Reading a minibinder interface on a universal stress protein

The target is a universal stress protein from Micromonosporaceae, or possibly one domain of it: MVVHVGFDRADTDVRAAEHWFVELLGDQLDRVVACTHLLRVPSPHVAFSIALPSGVEVDLPPVPDGLAAAADLAREEHLSGQGGRAFAYPGRAALVGELTVAELLSRSAIERVTVMGGAPPKPDTLVHTRDHVRPMWMSGRLTLVTLPHTGGRIAPFEMPEEIPCCSLH

The starting design is an 83-residue minibinder: MIDIKELIKSIIRKIKEKGKNFFYAKIKVILVNSKDEKKEFYLEFRNNSSEFKQKFERFVEAIEYFKGNTDTVKYARIDEDFY

Backbone model:
Amino acid sequence: MVVHVGFDRADTDVRAAEHWFVELLGDQLDRVVACTHLLRVPSPHVAFSIALPSGVEVDLPPVPDGLAAAADLAREEHLSGQGGRAFAYPGRAALVGELTVAELLSRSAIERVTVMGGAPPKPDTLVHTRDHVRPMWMSGRLTLVTLPHTGGRIAPFEMPEEIPCCSLH
Amino acid sequence: MIDIKELIKSIIRKIKEKGKNFFYAKIKVILVNSKDEKKEFYLEFRNNSSEFKQKFERFVEAIEYFKGNTDTVKYARIDEDFY
Repeated sequence: MVVHVGFDRADTDVRAAEHWFVELLGDQLDRVVACTHLLRVPSPHVAFSIALPSGVEVDLPPVPDGLAAAADLAREEHLSGQGGRAFAYPGRAALVGELTVAELLSRSAIERVTVMGGAPPKPDTLVHTRDHVRPMWMSGRLTLVTLPHTGGRIAPFEMPEEIPCCSLH
Repeated sequence: MIDIKELIKSIIRKIKEKGKNFFYAKIKVILVNSKDEKKEFYLEFRNNSSEFKQKFERFVEAIEYFKGNTDTVKYARIDEDFY
């Protein structure tokens, strides 16, 4: 049995929200499916959802007053497979370097790989992961959207963040 | 007849019109050819993201690739969500 939980603290930066939740989840990252969601109520912001299998618990702070409905919308999007960008999921840590589509699907919770504007990729097509693989729920499936990449490869549409330049830290 | 270059320009215009009044955007283009084949193209980005230019170029390339390998595009729709 899997339990879906929504959470919200009115974040307005998807990557910062993800970083915060990653710290909260700690060693549970490979045991849950955790997502960010873009919502408009009460105003545009980022919310979270988690799918928790039996025996997995996460110690979440209380949802702030006024955000309970938004947290529930995030939960519902995830439960229905209609939305949610997954930043934690089983097998995520193994998706580094280059893998075939078949390897990516067999090693993780990702259910489908699509190529934007093209046909479904062949199982032996190489994915240039950039060590940053963030699938999303689309039509009931956890889906990695990709684009063509050099050398007959494909790469995830979402790119990793740029390394800070010019910073002394 | 759908002009893909004008469609792409309209997307750029919409993004520029929003300026700093959003933190994230999700744009979907739906194209239908003369044989009623439908293809969807996604562009998602953070406002002022350093990755925007590369994402946008790749998004345009995907659309142009479909156009170059299909019959006349008879219908286009842009669904945009700014947050």

The site on the target includes a largely nonpolar patch around Leu38, Pro44 and Val46, a stretch running from Met116 to Gly118, and acidic loops carrying Asp13 and Glu161. All structures and binding outcomes here come from computation, not experiment. Each variant is compared with the reference, the best design so far, and every change is in the binder.

In the binder's second strand, Phe41 rests on target Met116 and Gly117. Does Phe41Tyr leave binding increased, decreased or unchanged?

Prediction: About unchanged, so the reference stays. Tyrosine keeps both contacts, suggesting that the ring matters and the hydroxyl is merely tolerated.

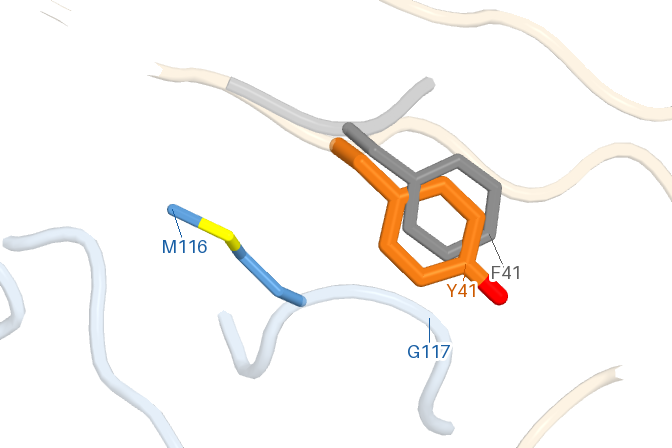
Phe41Tyr beside target Met116 and Gly117, with the old side chain gray, the new one orange and target residues blue. Here and below, any dashes link polar atoms that lie close in one sampled model; a bond that most other predictions lack is treated as absent in the text.

Lys55, in the second helix, grazes target Phe157, Glu158 and Met159. Tyr83, ending the third strand, lies against target Leu38, Leu39 and Arg40. Would Lys55Trp with Tyr83Asn make the binder better?

Prediction: Probably not; it looks far worse, with no reliable bound arrangement. Losing the ring at 83 could be responsible, but so could the bulky tryptophan.

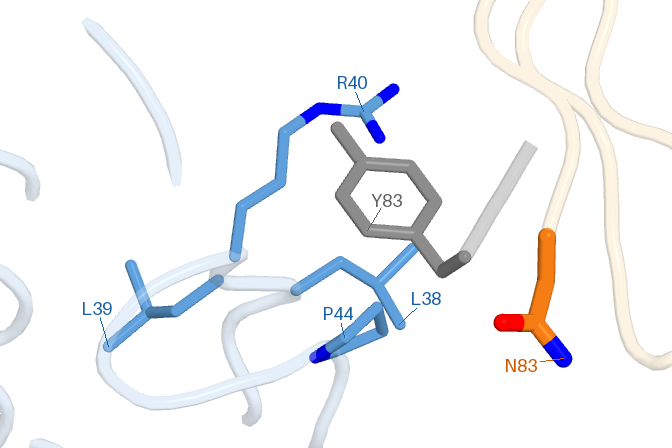
Tyr83Asn, overlaid on the earlier pose, with target Leu38, Leu39, Arg40 and Pro44.

Return to Phe41, on target Met116 and Gly117. Is Phe41Ser bad news for binding?

Prediction: Yes, binding suffers greatly, and the model cannot place the binder with confidence. Small, polar serine presumably cannot cover the surface that either ring covers.

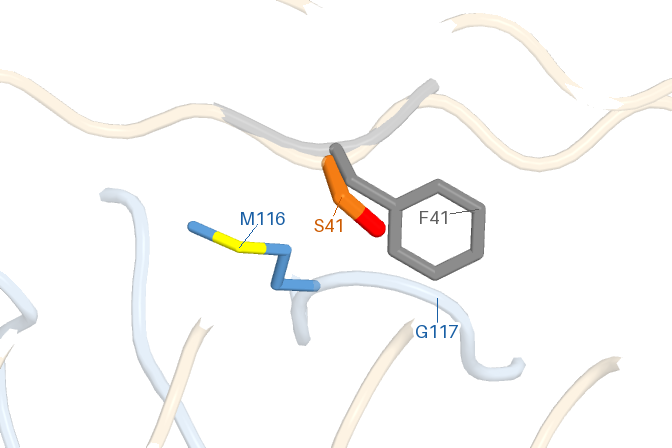
Phe41Ser, overlaid on the earlier pose, with target Met116 and Gly117.

Glu44, in the second strand, only brushes target Met136 and Phe157. Does Glu44Leu raise binding, lower it or leave it alone?

Prediction: It lowers binding, and the pose becomes uncertain. Leucine might seem a natural partner for these nonpolar neighbors, and the contacts do not explain the loss.

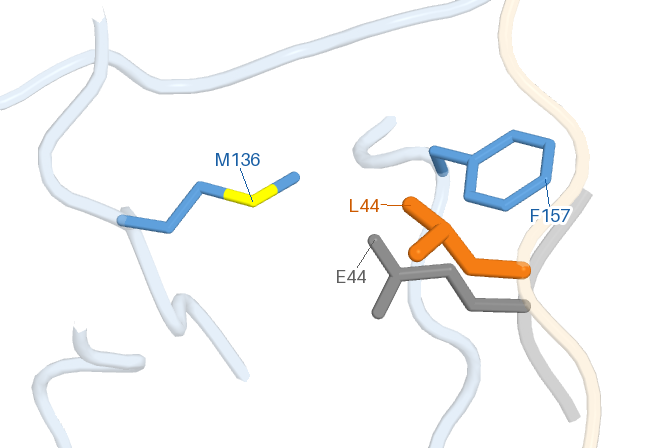
Glu44Leu with target Met136 and Phe157.

Further along that strand, Arg46 forms a salt bridge with target Glu161 and sits near target Arg15. Would Arg46Glu improve the binder?

Prediction: Probably, yes, and it becomes the reference. Glu46 hydrogen-bonds to the backbone of target Arg15. Removing the repulsion between two arginines may outweigh both the lost bridge and the new proximity to negatively charged target Asp13.

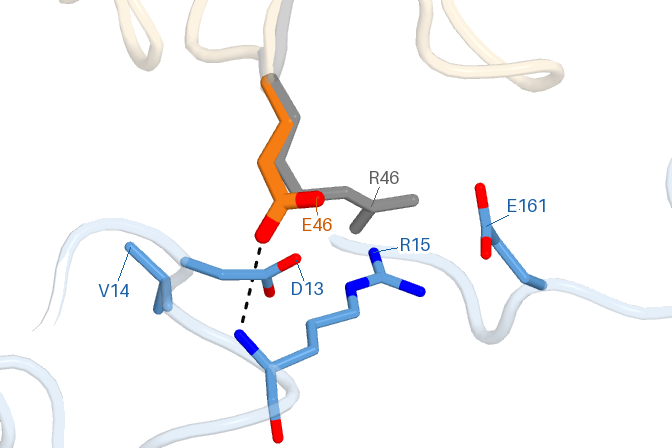
Arg46Glu with target Asp13, Val14, Arg15 and Glu161.

Phe23, in the first strand, touches target Thr12, Leu38, Pro44, His45 and Val46. Tyr42, in the second, meets target Met116 and Met138. Does Phe23Ala with Tyr42Gln spell trouble?

Prediction: Yes, binding falls sharply, and no convincing pose emerges. Two rings leave nonpolar surfaces at once, a likely cause, though we cannot divide the blame.

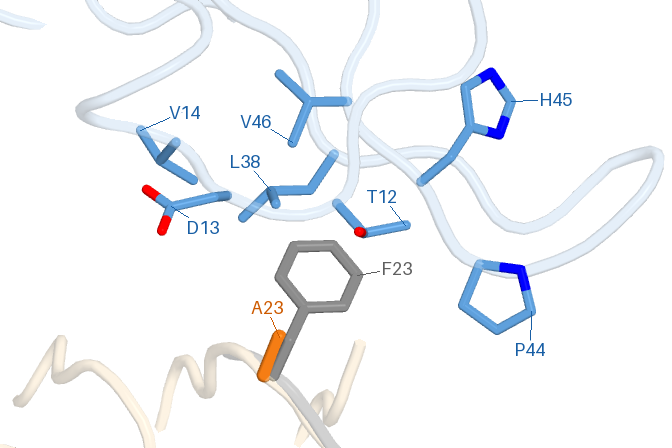
Phe23Ala, overlaid on the earlier pose, with target Thr12, Asp13, Val14, Leu38, Pro44, His45 and Val46.

Tyr65, in the second helix, has no lasting contact with the target. How would you classify binding after Tyr65Arg: increased, decreased or unchanged?

Prediction: Greatly decreased, with no dependable pose. Interface contacts offer no explanation; perhaps the tyrosine supports the binder's own fold.

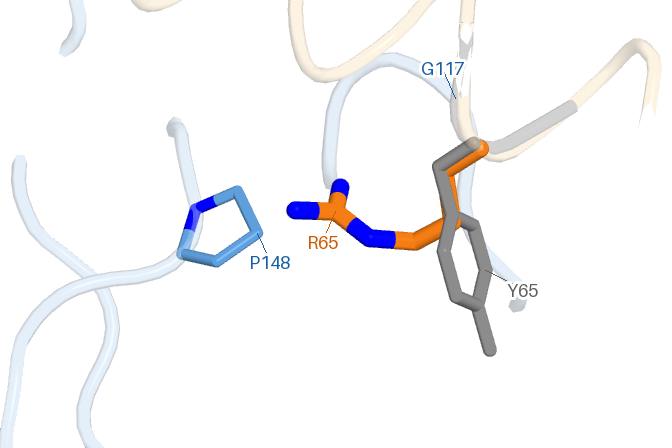
Tyr65Arg, overlaid on the earlier pose, with target Gly117 and Pro148.

Asp36, in the second strand, makes no steady target contact. Glu51, in the second helix, forms a salt bridge with target Arg15 and meets target Met159 through packing and a backbone hydrogen bond. Would Asp36Gly with Glu51His make a better binder?

Prediction: Probably, yes, and both enter the reference. His51 lies against target Met159 and Glu161 and hydrogen-bonds to the backbone of Pro160. Binder Glu46 trades its backbone bond to target Arg15 for a salt bridge, while binder Ser49 and Ser50 gain hydrogen bonds to target Glu161. Histidine plausibly suits this acidic loop better than glutamate, but Gly36, though still out of contact, may contribute.

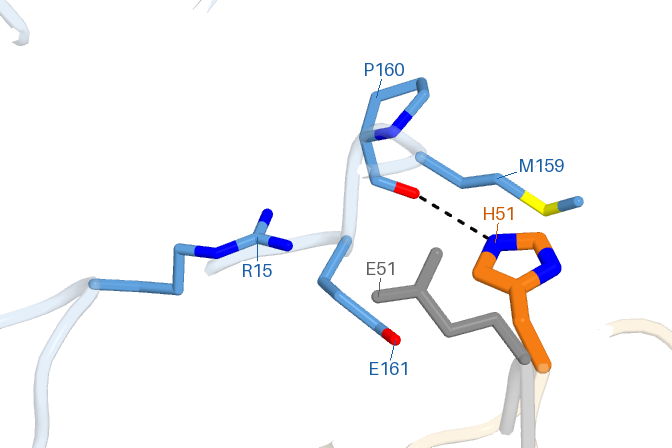
Glu51His with target Arg15, Met159, Pro160 and Glu161.

Consider Tyr83 again, against target Leu38, Leu39 and Arg40. Is Tyr83His bad for binding?

Prediction: Yes, very bad, and the binder's placement is uncertain. A smaller, more polar ring is probably a poor partner for the two leucines.

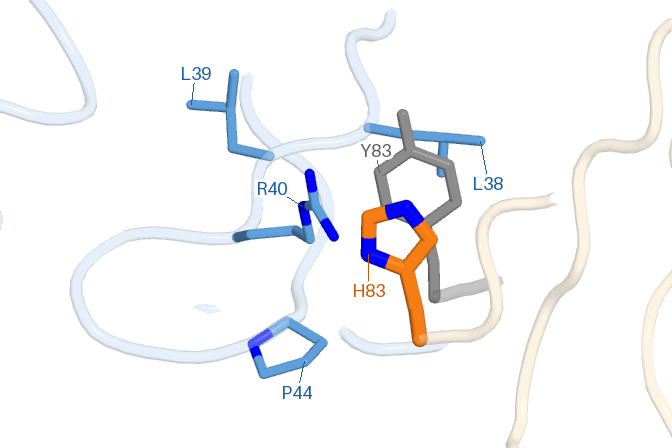
Tyr83His with target Leu38, Leu39, Arg40 and Pro44.

Phe23 covers the target patch around Leu38 and Pro44, and Asp81, in the third strand, forms a salt bridge with target Arg40. With Phe23Gln and Asp81Ala together, does binding rise, fall or hold?

Prediction: It falls a long way. Each new side chain touches only target Pro44, and the binder's serines lose their bonds to target Glu161. Reduced packing, the missing salt bridge or both could account for it.

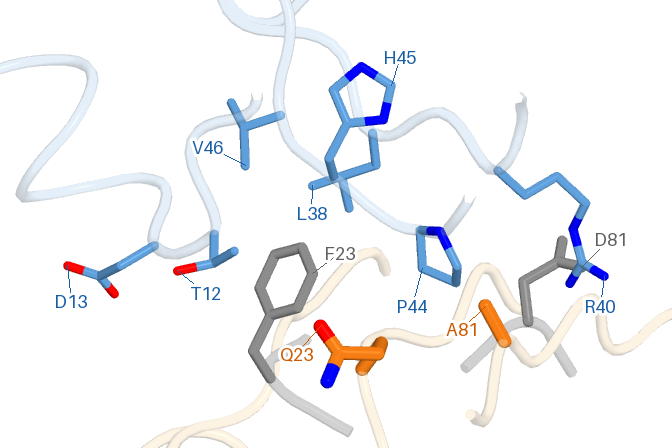
Phe23Gln and Asp81Ala with target Thr12, Asp13, Leu38, Arg40, Pro44, His45 and Val46.

Now take Phe23 alone, on that same patch. Would Phe23Met make the binder better?

Prediction: Probably not; it looks much worse. Methionine retains target Thr12, Pro44 and His45 but loses Leu38 and Val46, and binder Ser50 and Arg58 each lose a hydrogen bond to the target. Being nonpolar seems insufficient without the broad, rigid ring.

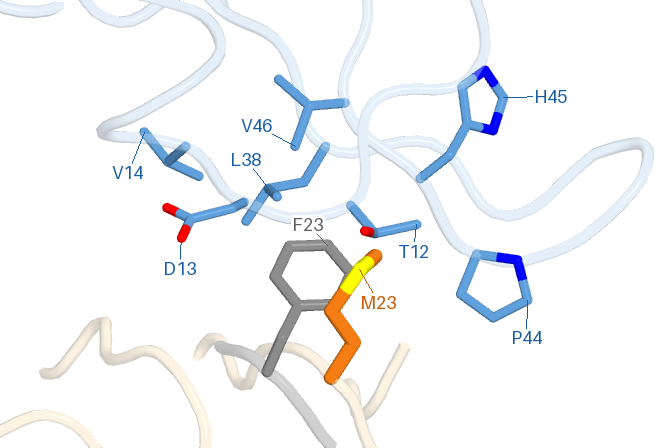
Phe23Met with target Thr12, Asp13, Val14, Leu38, Pro44, His45 and Val46.

Stay with Phe23 and its neighbors around target Pro44. Is Phe23Thr bad news?

Prediction: Yes, binding suffers badly, and no trustworthy pose remains. Threonine is probably too short and polar to span the patch.

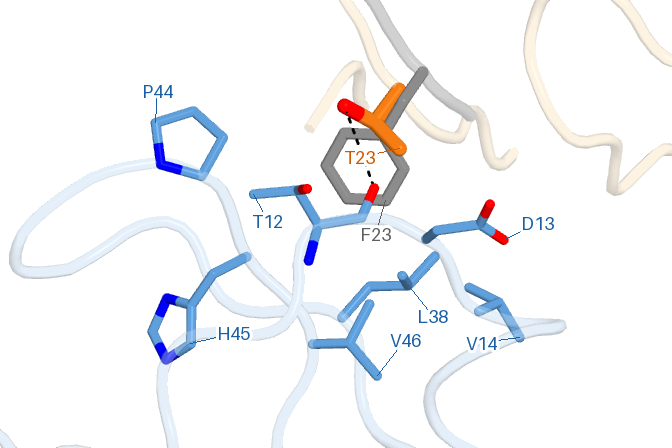
Phe23Thr with target Thr12, Asp13, Val14, Leu38, Pro44, His45 and Val46.

Asn48, in the loop after the second strand, has no stable target contact. Is binding increased, decreased or unchanged by Asn48Lys?

Prediction: Increased, giving a new reference. Lys48 hydrogen-bonds to the backbone of target Thr12 and lies against Asp13, whose negative charge likely welcomes it. The nearby packing also shifts: binder Tyr24 gains target Pro44, His45 and a bond to the Thr12 backbone, while binder Phe23 releases target Thr12, Leu38 and His45.

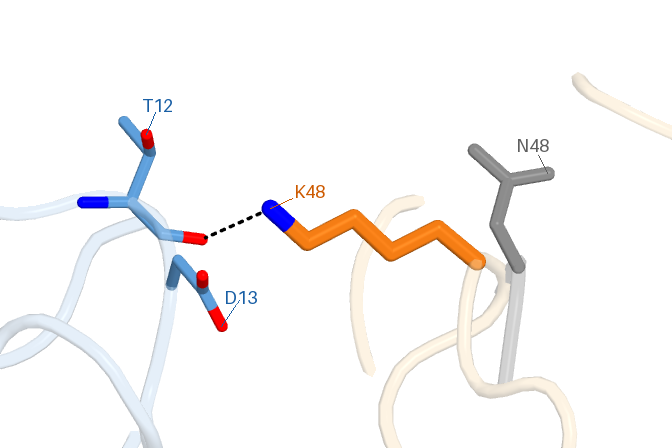
Asn48Lys with target Thr12 and Asp13, the old binder overlaid on the new pose.

Tyr83 now touches target Leu38, Leu39, Arg40 and Pro44, and hydrogen-bonds to the Leu38 backbone. Would Tyr83Phe be an improvement?

Prediction: Probably, yes, and it is carried forward. Phenylalanine keeps all four packing partners without the hydrogen bond, and binder Tyr24 gains target Val46. Together with the histidine variant, this suggests that the spot prefers a large nonpolar ring.

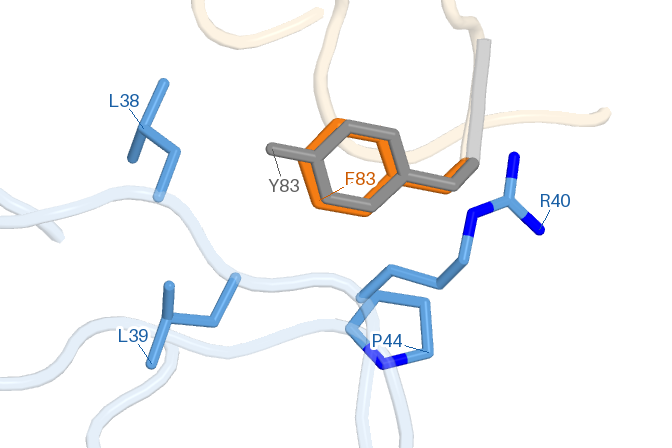
Tyr83Phe with target Leu38, Leu39, Arg40 and Pro44.

Binder Lys39, in the second strand, rests on target Gly117 and hydrogen-bonds to the Gly118 backbone. Does Lys39Gln hurt binding?

Prediction: Yes, severely. Glutamine bonds to the backbones of target Val115, Gly117 and Gly118, but the packing on Gly117 goes. Further away, binder Phe23 and Tyr24 lose contacts as binder Phe22 moves onto target Thr12, Pro44 and His45. The added hydrogen bonds may come at the price of a poorer overall fit.

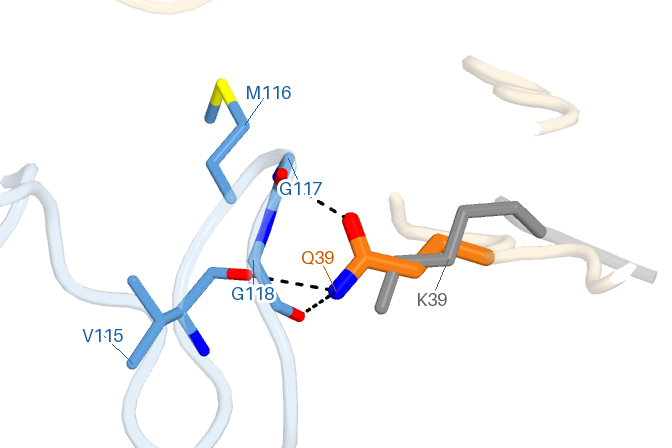
Lys39Gln with target Val115, Met116, Gly117 and Gly118.

Phe41 still sits on target Met116 and Gly117. Does Phe41Leu increase binding, decrease it or leave it unchanged?

Prediction: It decreases binding, so the reference stands. Leucine keeps only target Met116. Binder Tyr65 picks up target Gly117 and Gly118, while binder Lys55 loses a salt bridge to target Glu158. A flat ring probably fits against glycine best, consistent with the tyrosine and serine variants.

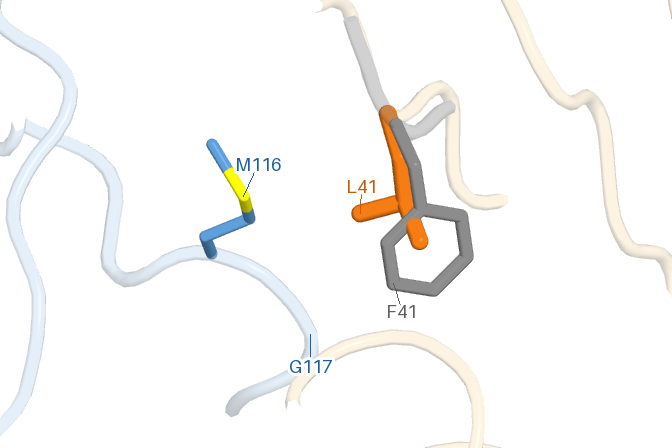
Phe41Leu with target Met116 and Gly117.

The best design overall carries Asp36Gly, Arg46Glu, Asn48Lys, Glu51His and Tyr83Phe. It has a confidently modelled interface and is predicted to bind far better than the start: MIDIKELIKSIIRKIKEKGKNFFYAKIKVILVNSKGEKKEFYLEFENKSSHFKQKFERFVEAIEYFKGNTDTVKYARIDEDFF

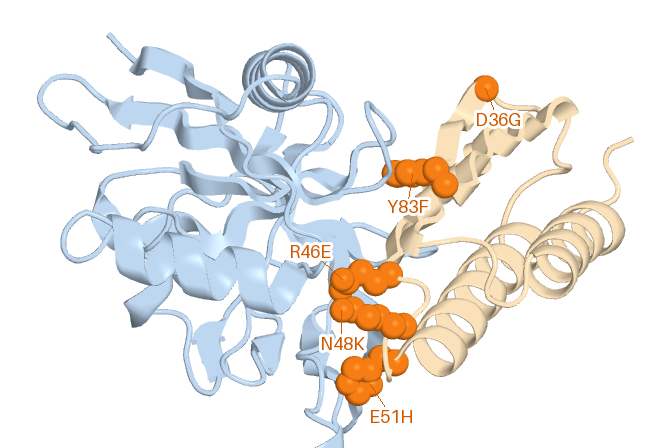
The final complex, with the target pale blue, the binder pale orange and side chains that differ from the start as orange spheres.

So what does this target want? The predictions favor aromatic rings on its nonpolar surfaces: phenylalanine at binder position 83 against target Leu38, Leu39, Arg40 and Pro44, and phenylalanine or tyrosine at 41 over target Met116 and Gly117. They also favor phenylalanine at 23, although its replacements all precede the shift that leaves binder Tyr24 covering most of that patch.

At the polar loops, they favor glutamate over arginine at binder position 46, lysine at 48 for a final salt bridge with target Asp13, and lysine at 39 beside target Gly118. Histidine at 51, along target Met159 to Glu161, looks suitable but is tested only together with Gly36.

They argue against replacing the interface rings with smaller or nonaromatic side chains, and against leucine at binder position 44 or arginine at 65, however little those positions seem at first to touch. An extra hydrogen bond does not guarantee better predicted binding here, and giving one up can be worthwhile when the packing holds.